Side-chain choices in a minibinder against a Verrucomicrobiota dehydratase

The target was a dehydratase from Verrucomicrobiota, possibly a single domain of the enzyme. Its binding site consisted mostly of loops, with aromatic and aliphatic side chains set among polar and charged ones.

Target sequence: MKARYFDDLKIGDRFKSEPVRVTEKKLIEFSRKFDPQMFHLSRKEAQQTIFKGLTASGWHTAALTMRLFVQTLNFAKGAIGLGVDNLRWPHAVRPGDVLTVETKILRLRASRSRPRYGIIRLRNVTTNQRGEVVQTMLASALVRRRLRRRPQKRSGRVLRESKRGKDISHSKRPRRKTRR

Starting binder, 74 residues: GSDSDDENFDQLFELAKILDATDEARAAFVDLLKKSRKAVRKAAKSGSSSESVANAAYDKILKFLAKNGMYLWY

Folding the sequences together gives this model.
């Protein structure tokens, strides 16, 4: 799977992850470490709550979503997160659920202060095997741009213009994105 | 049991007061809660199918919350 750069993206691009199964063992293990509430740890205790059974911590769903997102987008040398907005968990995740993530690119902007980077805006939607949404979020990230080769014709033009003592030619450096 | 169901419905009625919702969605949710509590209490008295009735009620309630943007923080 080839590494992805900012220049490989278009607004409206959609990506779908491989599935992941949430086992009861992993659900409890995560919660024991990071969100040790009784309805994430004990089937018996969870049955007495409005959830009527074990649920995964929302933070576990977020961690799985991040893993699937990273694996699917495969940004070259990683992406630096710039924040998350509107993190929501419409439906609970339960033992045995199978999750997939769909990512939609909402906005692309080349970085003004760092022209080797672009800023993406995206939405991640995580669904279970029944099509129920278990997480939504909006995020921004800093993603590397593909390097452009230096323009070669500047040297040839300068050589010709320098011979006449004139170098007034337009020193425009057109930027072209190269893929492949 | 029925004691935990009563506590659960008390909790749900409090959530109806505090979750972000339109007036219409809130009123519909309260109506759902009233009907669900009644059905669960009735099934508990008869002794048969009471757990099944309660589970169906809670499932319907959680689905209502998700559908109407009344999200829990899990």

All structures and binding outcomes described here were computed, and none came from an experiment.

In the starting model, the binder's first and third helices met the target stretch from Gln48 to Lys52. Its terminal loop, Tyr71 to Tyr74, lay against a ring-rich target surface that included Phe51, Trp59, Trp89 and His91. Each design introduced substitutions into the running best, initially the starting binder, and was compared with it.

Design 1. N8L/N55D/Y74L was predicted to bind more weakly. In helix 1, Leu8 could not make Asn8's hydrogen bond to the backbone of target Gln48, and binder Ser4 also lost its bond to that residue. Leu74 kept the backbone hydrogen bond to target Gly58 but gave up target His91, while binder position 55 stayed peripheral. Either set of lost contacts could have contributed.

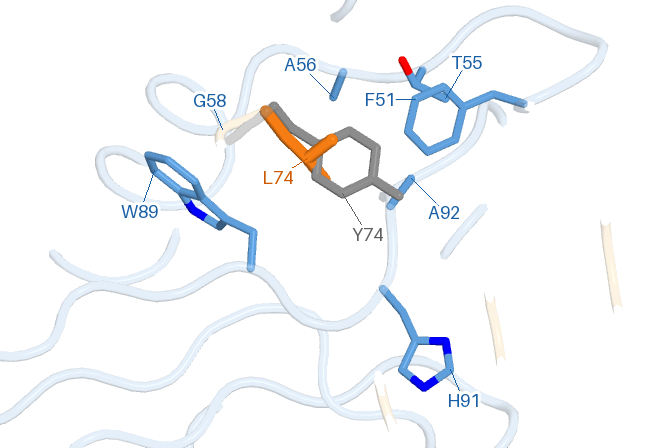
Y74L is shown with the old side chain in gray, the new one in orange, and target residues including Phe51, Trp89 and His91 in blue. Each close-up shows one of several predicted models, with close polar atoms joined by dashes; some don't hold up in repeat predictions, and the text doesn't count them.

Design 2. N55W/L72S/Y74T brought a large predicted loss, and the binder could not be placed reliably. In the terminal loop, Leu72 and Tyr74 had both rested on target Phe51, with Tyr74 also meeting target Trp89. Small polar side chains probably covered these rings poorly, although the bulky Trp55 in helix 3 may have interfered too.

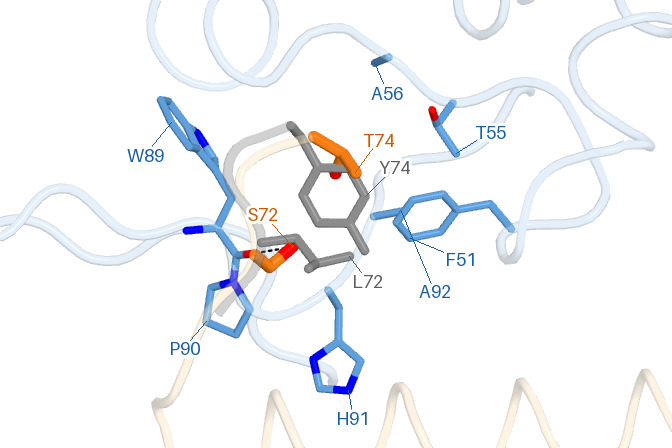
Y74T and L72S are shown near target Phe51, Trp89 and His91.

Design 3. G1S/N55T left predicted binding about the same and was not kept. Like their predecessors, Ser1 and Thr55 only grazed target Gln48 and Lys52, respectively. Elsewhere, binder Glu51 gained a salt bridge to target Lys52 and binder Trp73 reached target Leu87, without evident benefit.

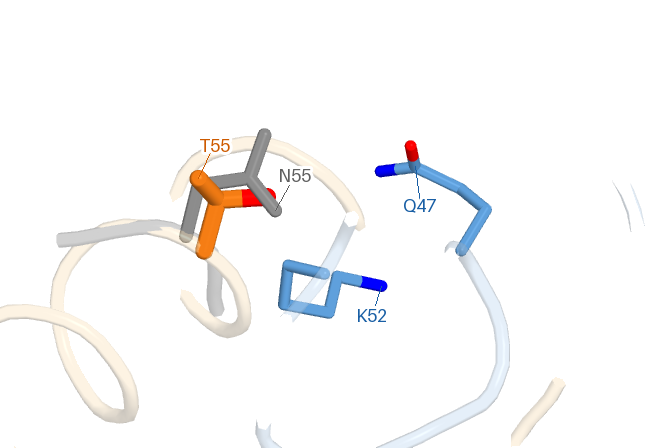
N55T is shown beside target Gln47 and Lys52.

Design 4. G1E/Y58N/Y74Q was far inferior by the score, with no dependable model of the complex. Tyr58 in helix 3 had lain against target Ile50 and Lys52, and Tyr74 among the target's rings, whereas Gly1 had been marginal. Exchanging two broad aromatic faces for polar amides plausibly removed too much nonpolar surface.

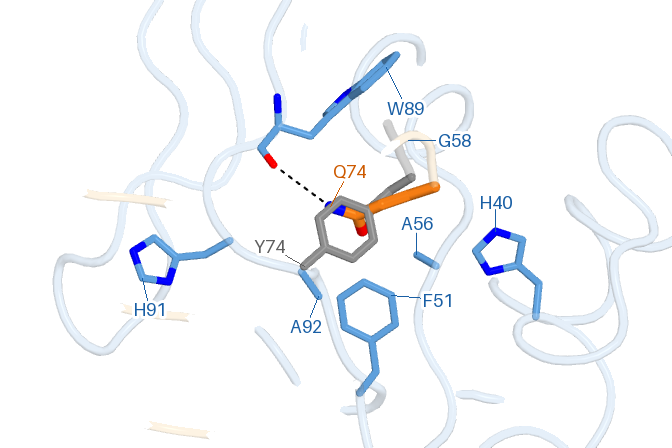
Y74Q is shown with target His40, Phe51, Gly58 and Trp89.

Design 5. Y58W/K63A was predicted to bind much more weakly, and its position on the target was uncertain. Tryptophan preserved aromatic character but may have been too large for Tyr58's place beside target Ile50 and Lys52. Binder Lys63 had only brushed target Glu132, yet removing its complementary charge could also have mattered.

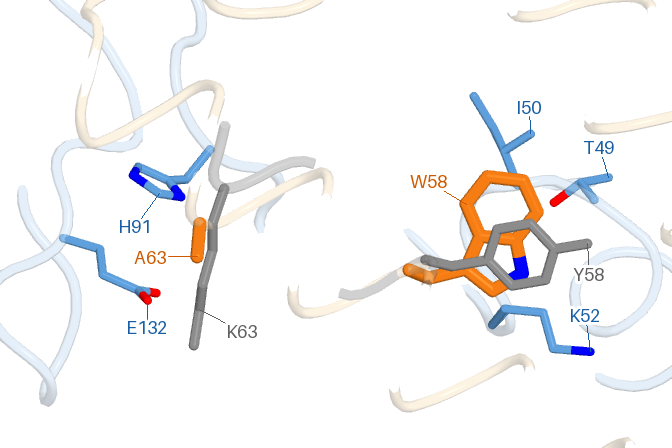
Y58W/K63A is laid onto the earlier pose, near target Ile50, Lys52 and Glu132.

Design 6. A large predicted loss followed L62I/W73Y, for which no trustworthy bound arrangement emerged. Trp73 had contacted target Trp59 and Trp89, while Leu62 in helix 3 had sat at the edge of target Ile50, Phe51 and Arg94. Both substitutions were chemically conservative, but a smaller ring or branching closer to the helix backbone may have spoiled the fit.

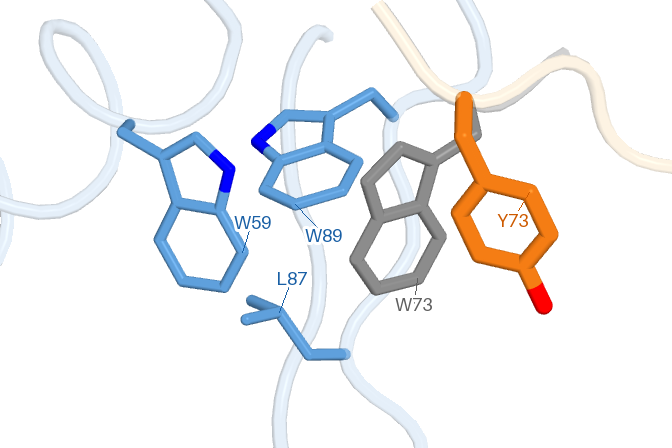
W73Y is shown against target Trp59, Leu87 and Trp89.

Design 7. W73Y/Y74V was inferior by the score. Both new side chains retained only target Trp89. Position 73 lost target Trp59, and position 74 lost target Phe51, His91 and Ala92 along with the hydrogen bond to target Gly58. That bond joined two backbones, so its loss suggested that the side chains had helped hold the terminal backbone in place.

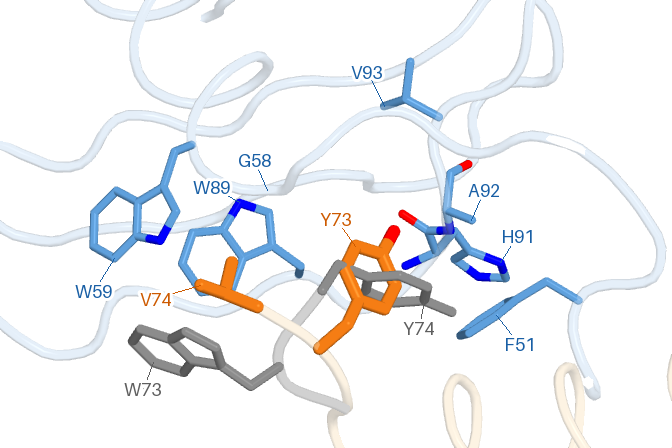
Y74V and W73Y are shown with target Phe51, Gly58, Trp59 and Trp89.

Design 8. A66P/W73Q was predicted to bind more tightly and became the running best. Pro66 in helix 3 kept Ala66's contact with target Pro90 but lost target His91, and Gln73 kept target Trp89 but lost target Trp59. These reduced contacts did not explain the gain. Proline might have shaped the approach to the terminal loop, or glutamine might have suited a partly exposed spot, but neither was tested alone.

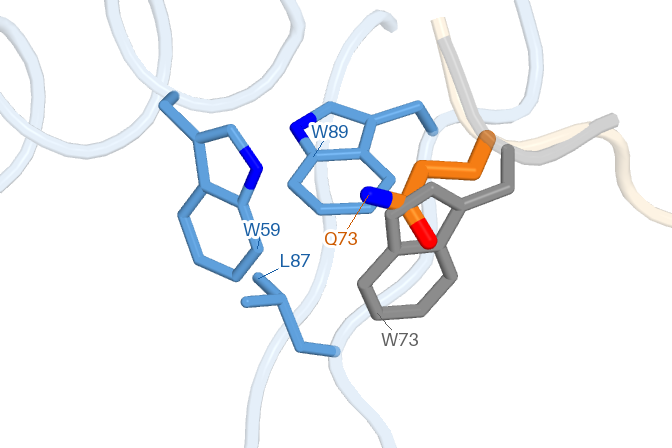
W73Q is shown beside target Trp59, Leu87 and Trp89.

Design 9. N8S/N55M gave a predicted loss. The shorter Ser8 lost the hydrogen bond to the backbone of target Gln48 and scarcely reached target Thr49 and Ile50. This apparently outweighed two additions at target Lys52: packing by binder Met55 and a salt bridge from binder Asp5. Together with design 1, it suggested that both the reach and the amide of Asn8 were useful.

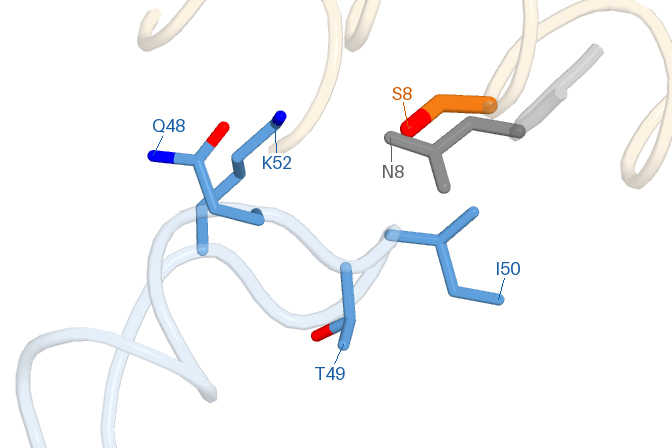
N8S is shown with target Gln48, Thr49 and Ile50.

Design 10. D6E/R26K/E51D was about level by the score, so the running best stood. Every substitution preserved charge. Binder positions 6 and 26 had no lasting target contact before or after, and shortening binder Glu51 removed only a glancing touch on target Gln47.

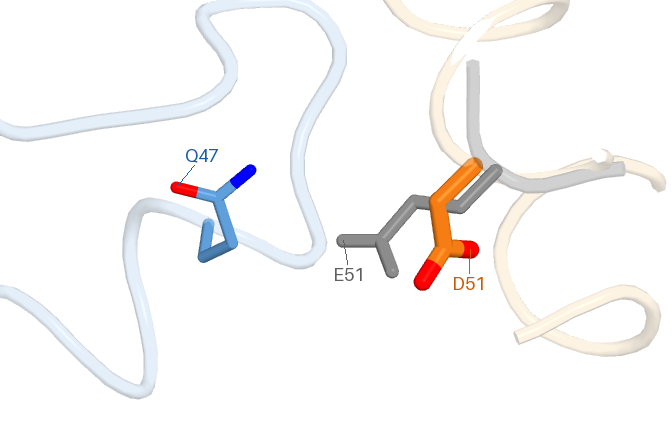
E51D is shown near target Gln47.

Design 11. E51Q/P66H/Y74M was predicted to bind far more weakly, and its new contacts could not be assigned with confidence. Flexible methionine may have been a poor stand-in for the flat Tyr74 ring against target Phe51 and Trp89. However, the design also replaced Pro66, which had rested on target Pro90, and neutralized the binder's peripheral Glu51.

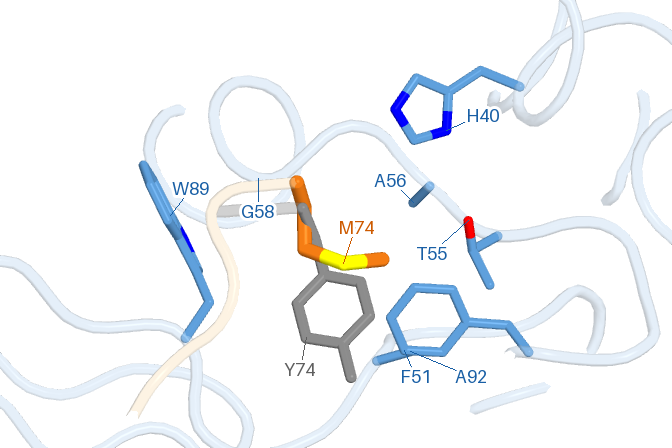
Y74M is shown among target Phe51, Thr55, Gly58 and Trp89.

Design 12. S4A/K34R/L72I was superior by the score and was carried forward. Leu72 had by now only skimmed the target, whereas Ile72 settled on target Phe51, and binder Leu62 gained packing against target Ile50. Ala4 gave up the hydrogen bond to target Gln48, and position 34 in helix 2 stayed outside the interface. Closer hydrophobic packing was the likeliest explanation, though L72I was not isolated.

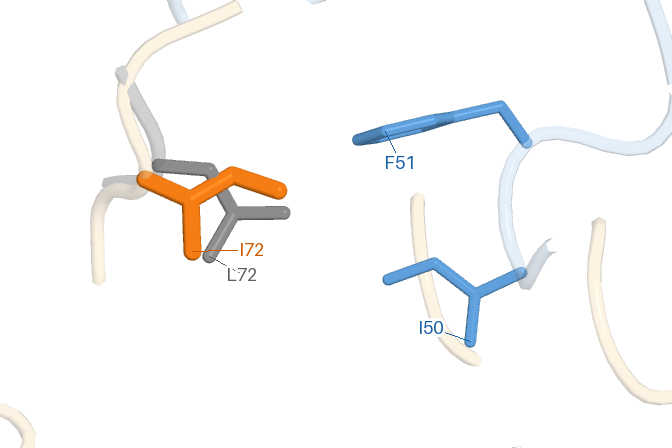
L72I is shown next to target Ile50 and Phe51.

Design 13. Q73F/Y74F produced a predicted loss. Phe73 reached target Trp59 as well as Trp89, as the original tryptophan had. Phe74 preserved most of tyrosine's contacts, including the backbone bond, but lost the one the running best made with target Thr55. The hydroxyl at 74, a polar residue at 73, or both may therefore have been valuable.

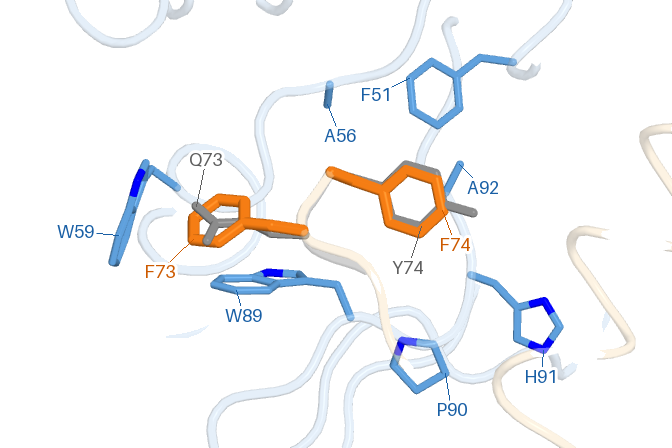
Y74F and Q73F are shown with target Phe51, Trp59, Trp89 and His91.

Design 14. L12W/Y58D was far inferior by the score and yielded no reliable complex. Leu12 in helix 1 and Tyr58 in helix 3 had converged on target Ile50. Tryptophan may have crowded that shared patch, while aspartate would have put a charge where a ring had covered nonpolar surface.

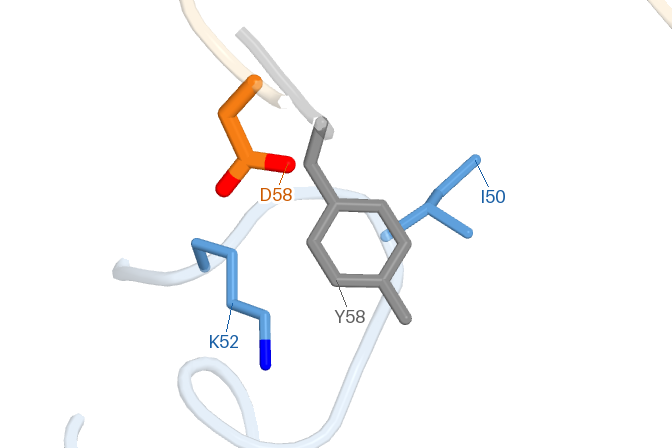
Y58D is laid onto the earlier pose, beside target Ile50 and Lys52.

Design 15. With A4Q/I72R came a large predicted loss, and the binding geometry was unresolved. Ala4 had hardly met target Gln48, so the more probable cause lay at position 72. There, a long, strongly hydrated arginine replaced the compact hydrophobic partner of target Phe51.

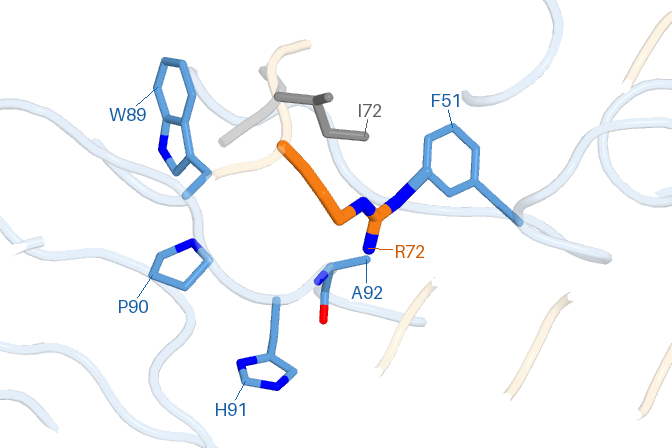
I72R is shown with target Phe51, Trp89, Pro90 and His91.

Design 16. G1S/A57L gave a predicted gain and became the running best. The contacts offered no explanation: Ser1 still only grazed target Gln48, and position 57 in helix 3 remained without a stable target partner. Since G1S had accompanied no change in design 3, Leu57 may have helped, perhaps through packing within the binder, but the two backgrounds differed.

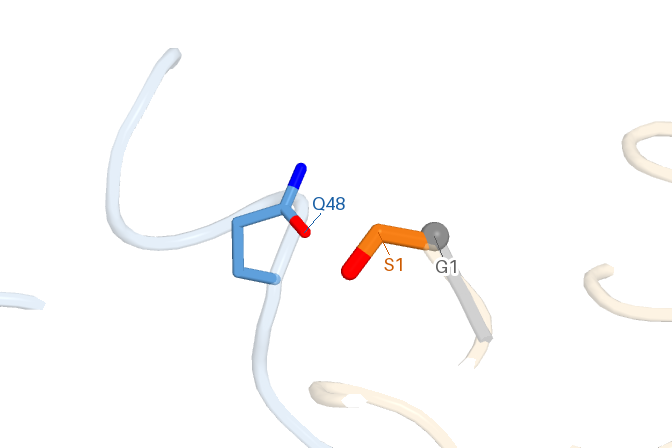
G1S is shown near target Gln48.

Design 17. Y58W/L62H/K63H was predicted to bind much more weakly and could not be positioned with any certainty. In the running best, Tyr58 contacted target Ile50 and Lys52, Leu62 covered target Ile50 and Phe51, and Lys63 lay along target His91 while forming a salt bridge with target Glu132. Histidine, polar and mostly uncharged, probably replaced neither leucine nor lysine well. Trp58 had also featured in the large loss of design 5.

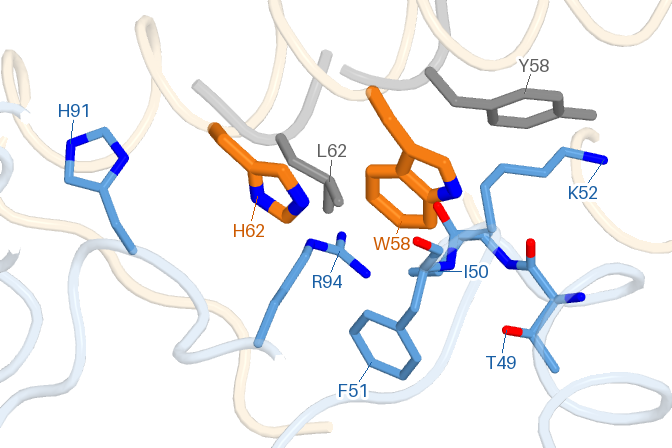
L62H and Y58W are laid onto the earlier pose, near target Ile50, Phe51 and Lys52.

Design 18. D5E/K45A was inferior by the score. Glu5 in helix 1 preserved Asp5's salt bridge to target Lys52, and position 45 in helix 2 had no persistent target contact in either form. The contacts left this loss unexplained.

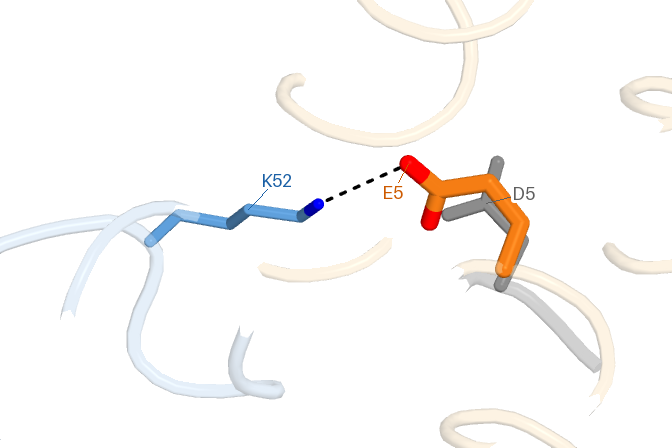
D5E is shown beside target Lys52.

The best overall was design 16, which carried G1S/S4A/K34R/A57L/A66P/L72I/W73Q. It was predicted to bind far more tightly than the starting binder, and its interface was modelled with confidence.

Final sequence: SSDADDENFDQLFELAKILDATDEARAAFVDLLRKSRKAVRKAAKSGSSSESVANALYDKILKFLPKNGMYIQY

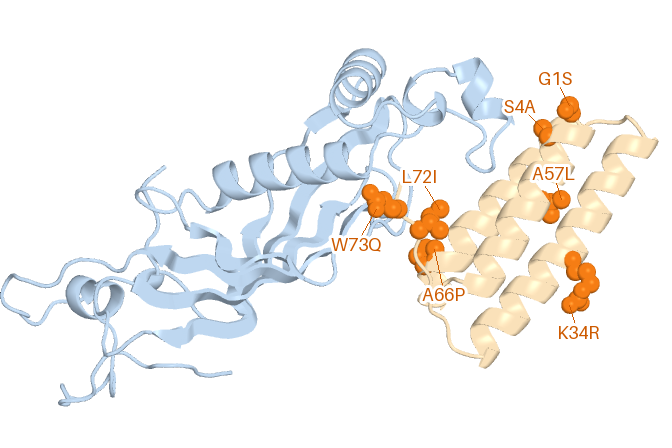
The whole final complex is shown with the target in pale blue, the binder in pale orange, and side chains that differ from the start as orange spheres.

The predictions favored a binder that covered target Ile50, Phe51 and Trp89 with well-fitted side chains, although preferences at single positions remained inferences because substitutions always came in groups. Binder Tyr74 appeared central, meeting target Phe51, Thr55, Trp89, His91 and Ala92 while its backbone bonded to target Gly58. Tyrosine was also favored at binder position 58, and aliphatic residues at 12, 62 and 72 (leucine, leucine and isoleucine) completed the cover over target Ile50 and Phe51. Binder Pro66 and Tyr71 lay on target Pro90, and polar Gln73 sufficed beside target Trp89.

Around this core, the favored design kept an amide at position 8 for the backbone of target Gln48, an aspartate at 5 for target Lys52, and a lysine at 63 for target Glu132. Position 4 did not need a hydrogen bond. The predictions argued against replacing binder Asn8, Tyr58, Leu62 or Tyr74, even with similar residues, and against polar or charged side chains at 72. They also gave no reason to pursue target Trp59 with an aromatic residue at 73, since additional contacts did not reliably bring tighter predicted binding.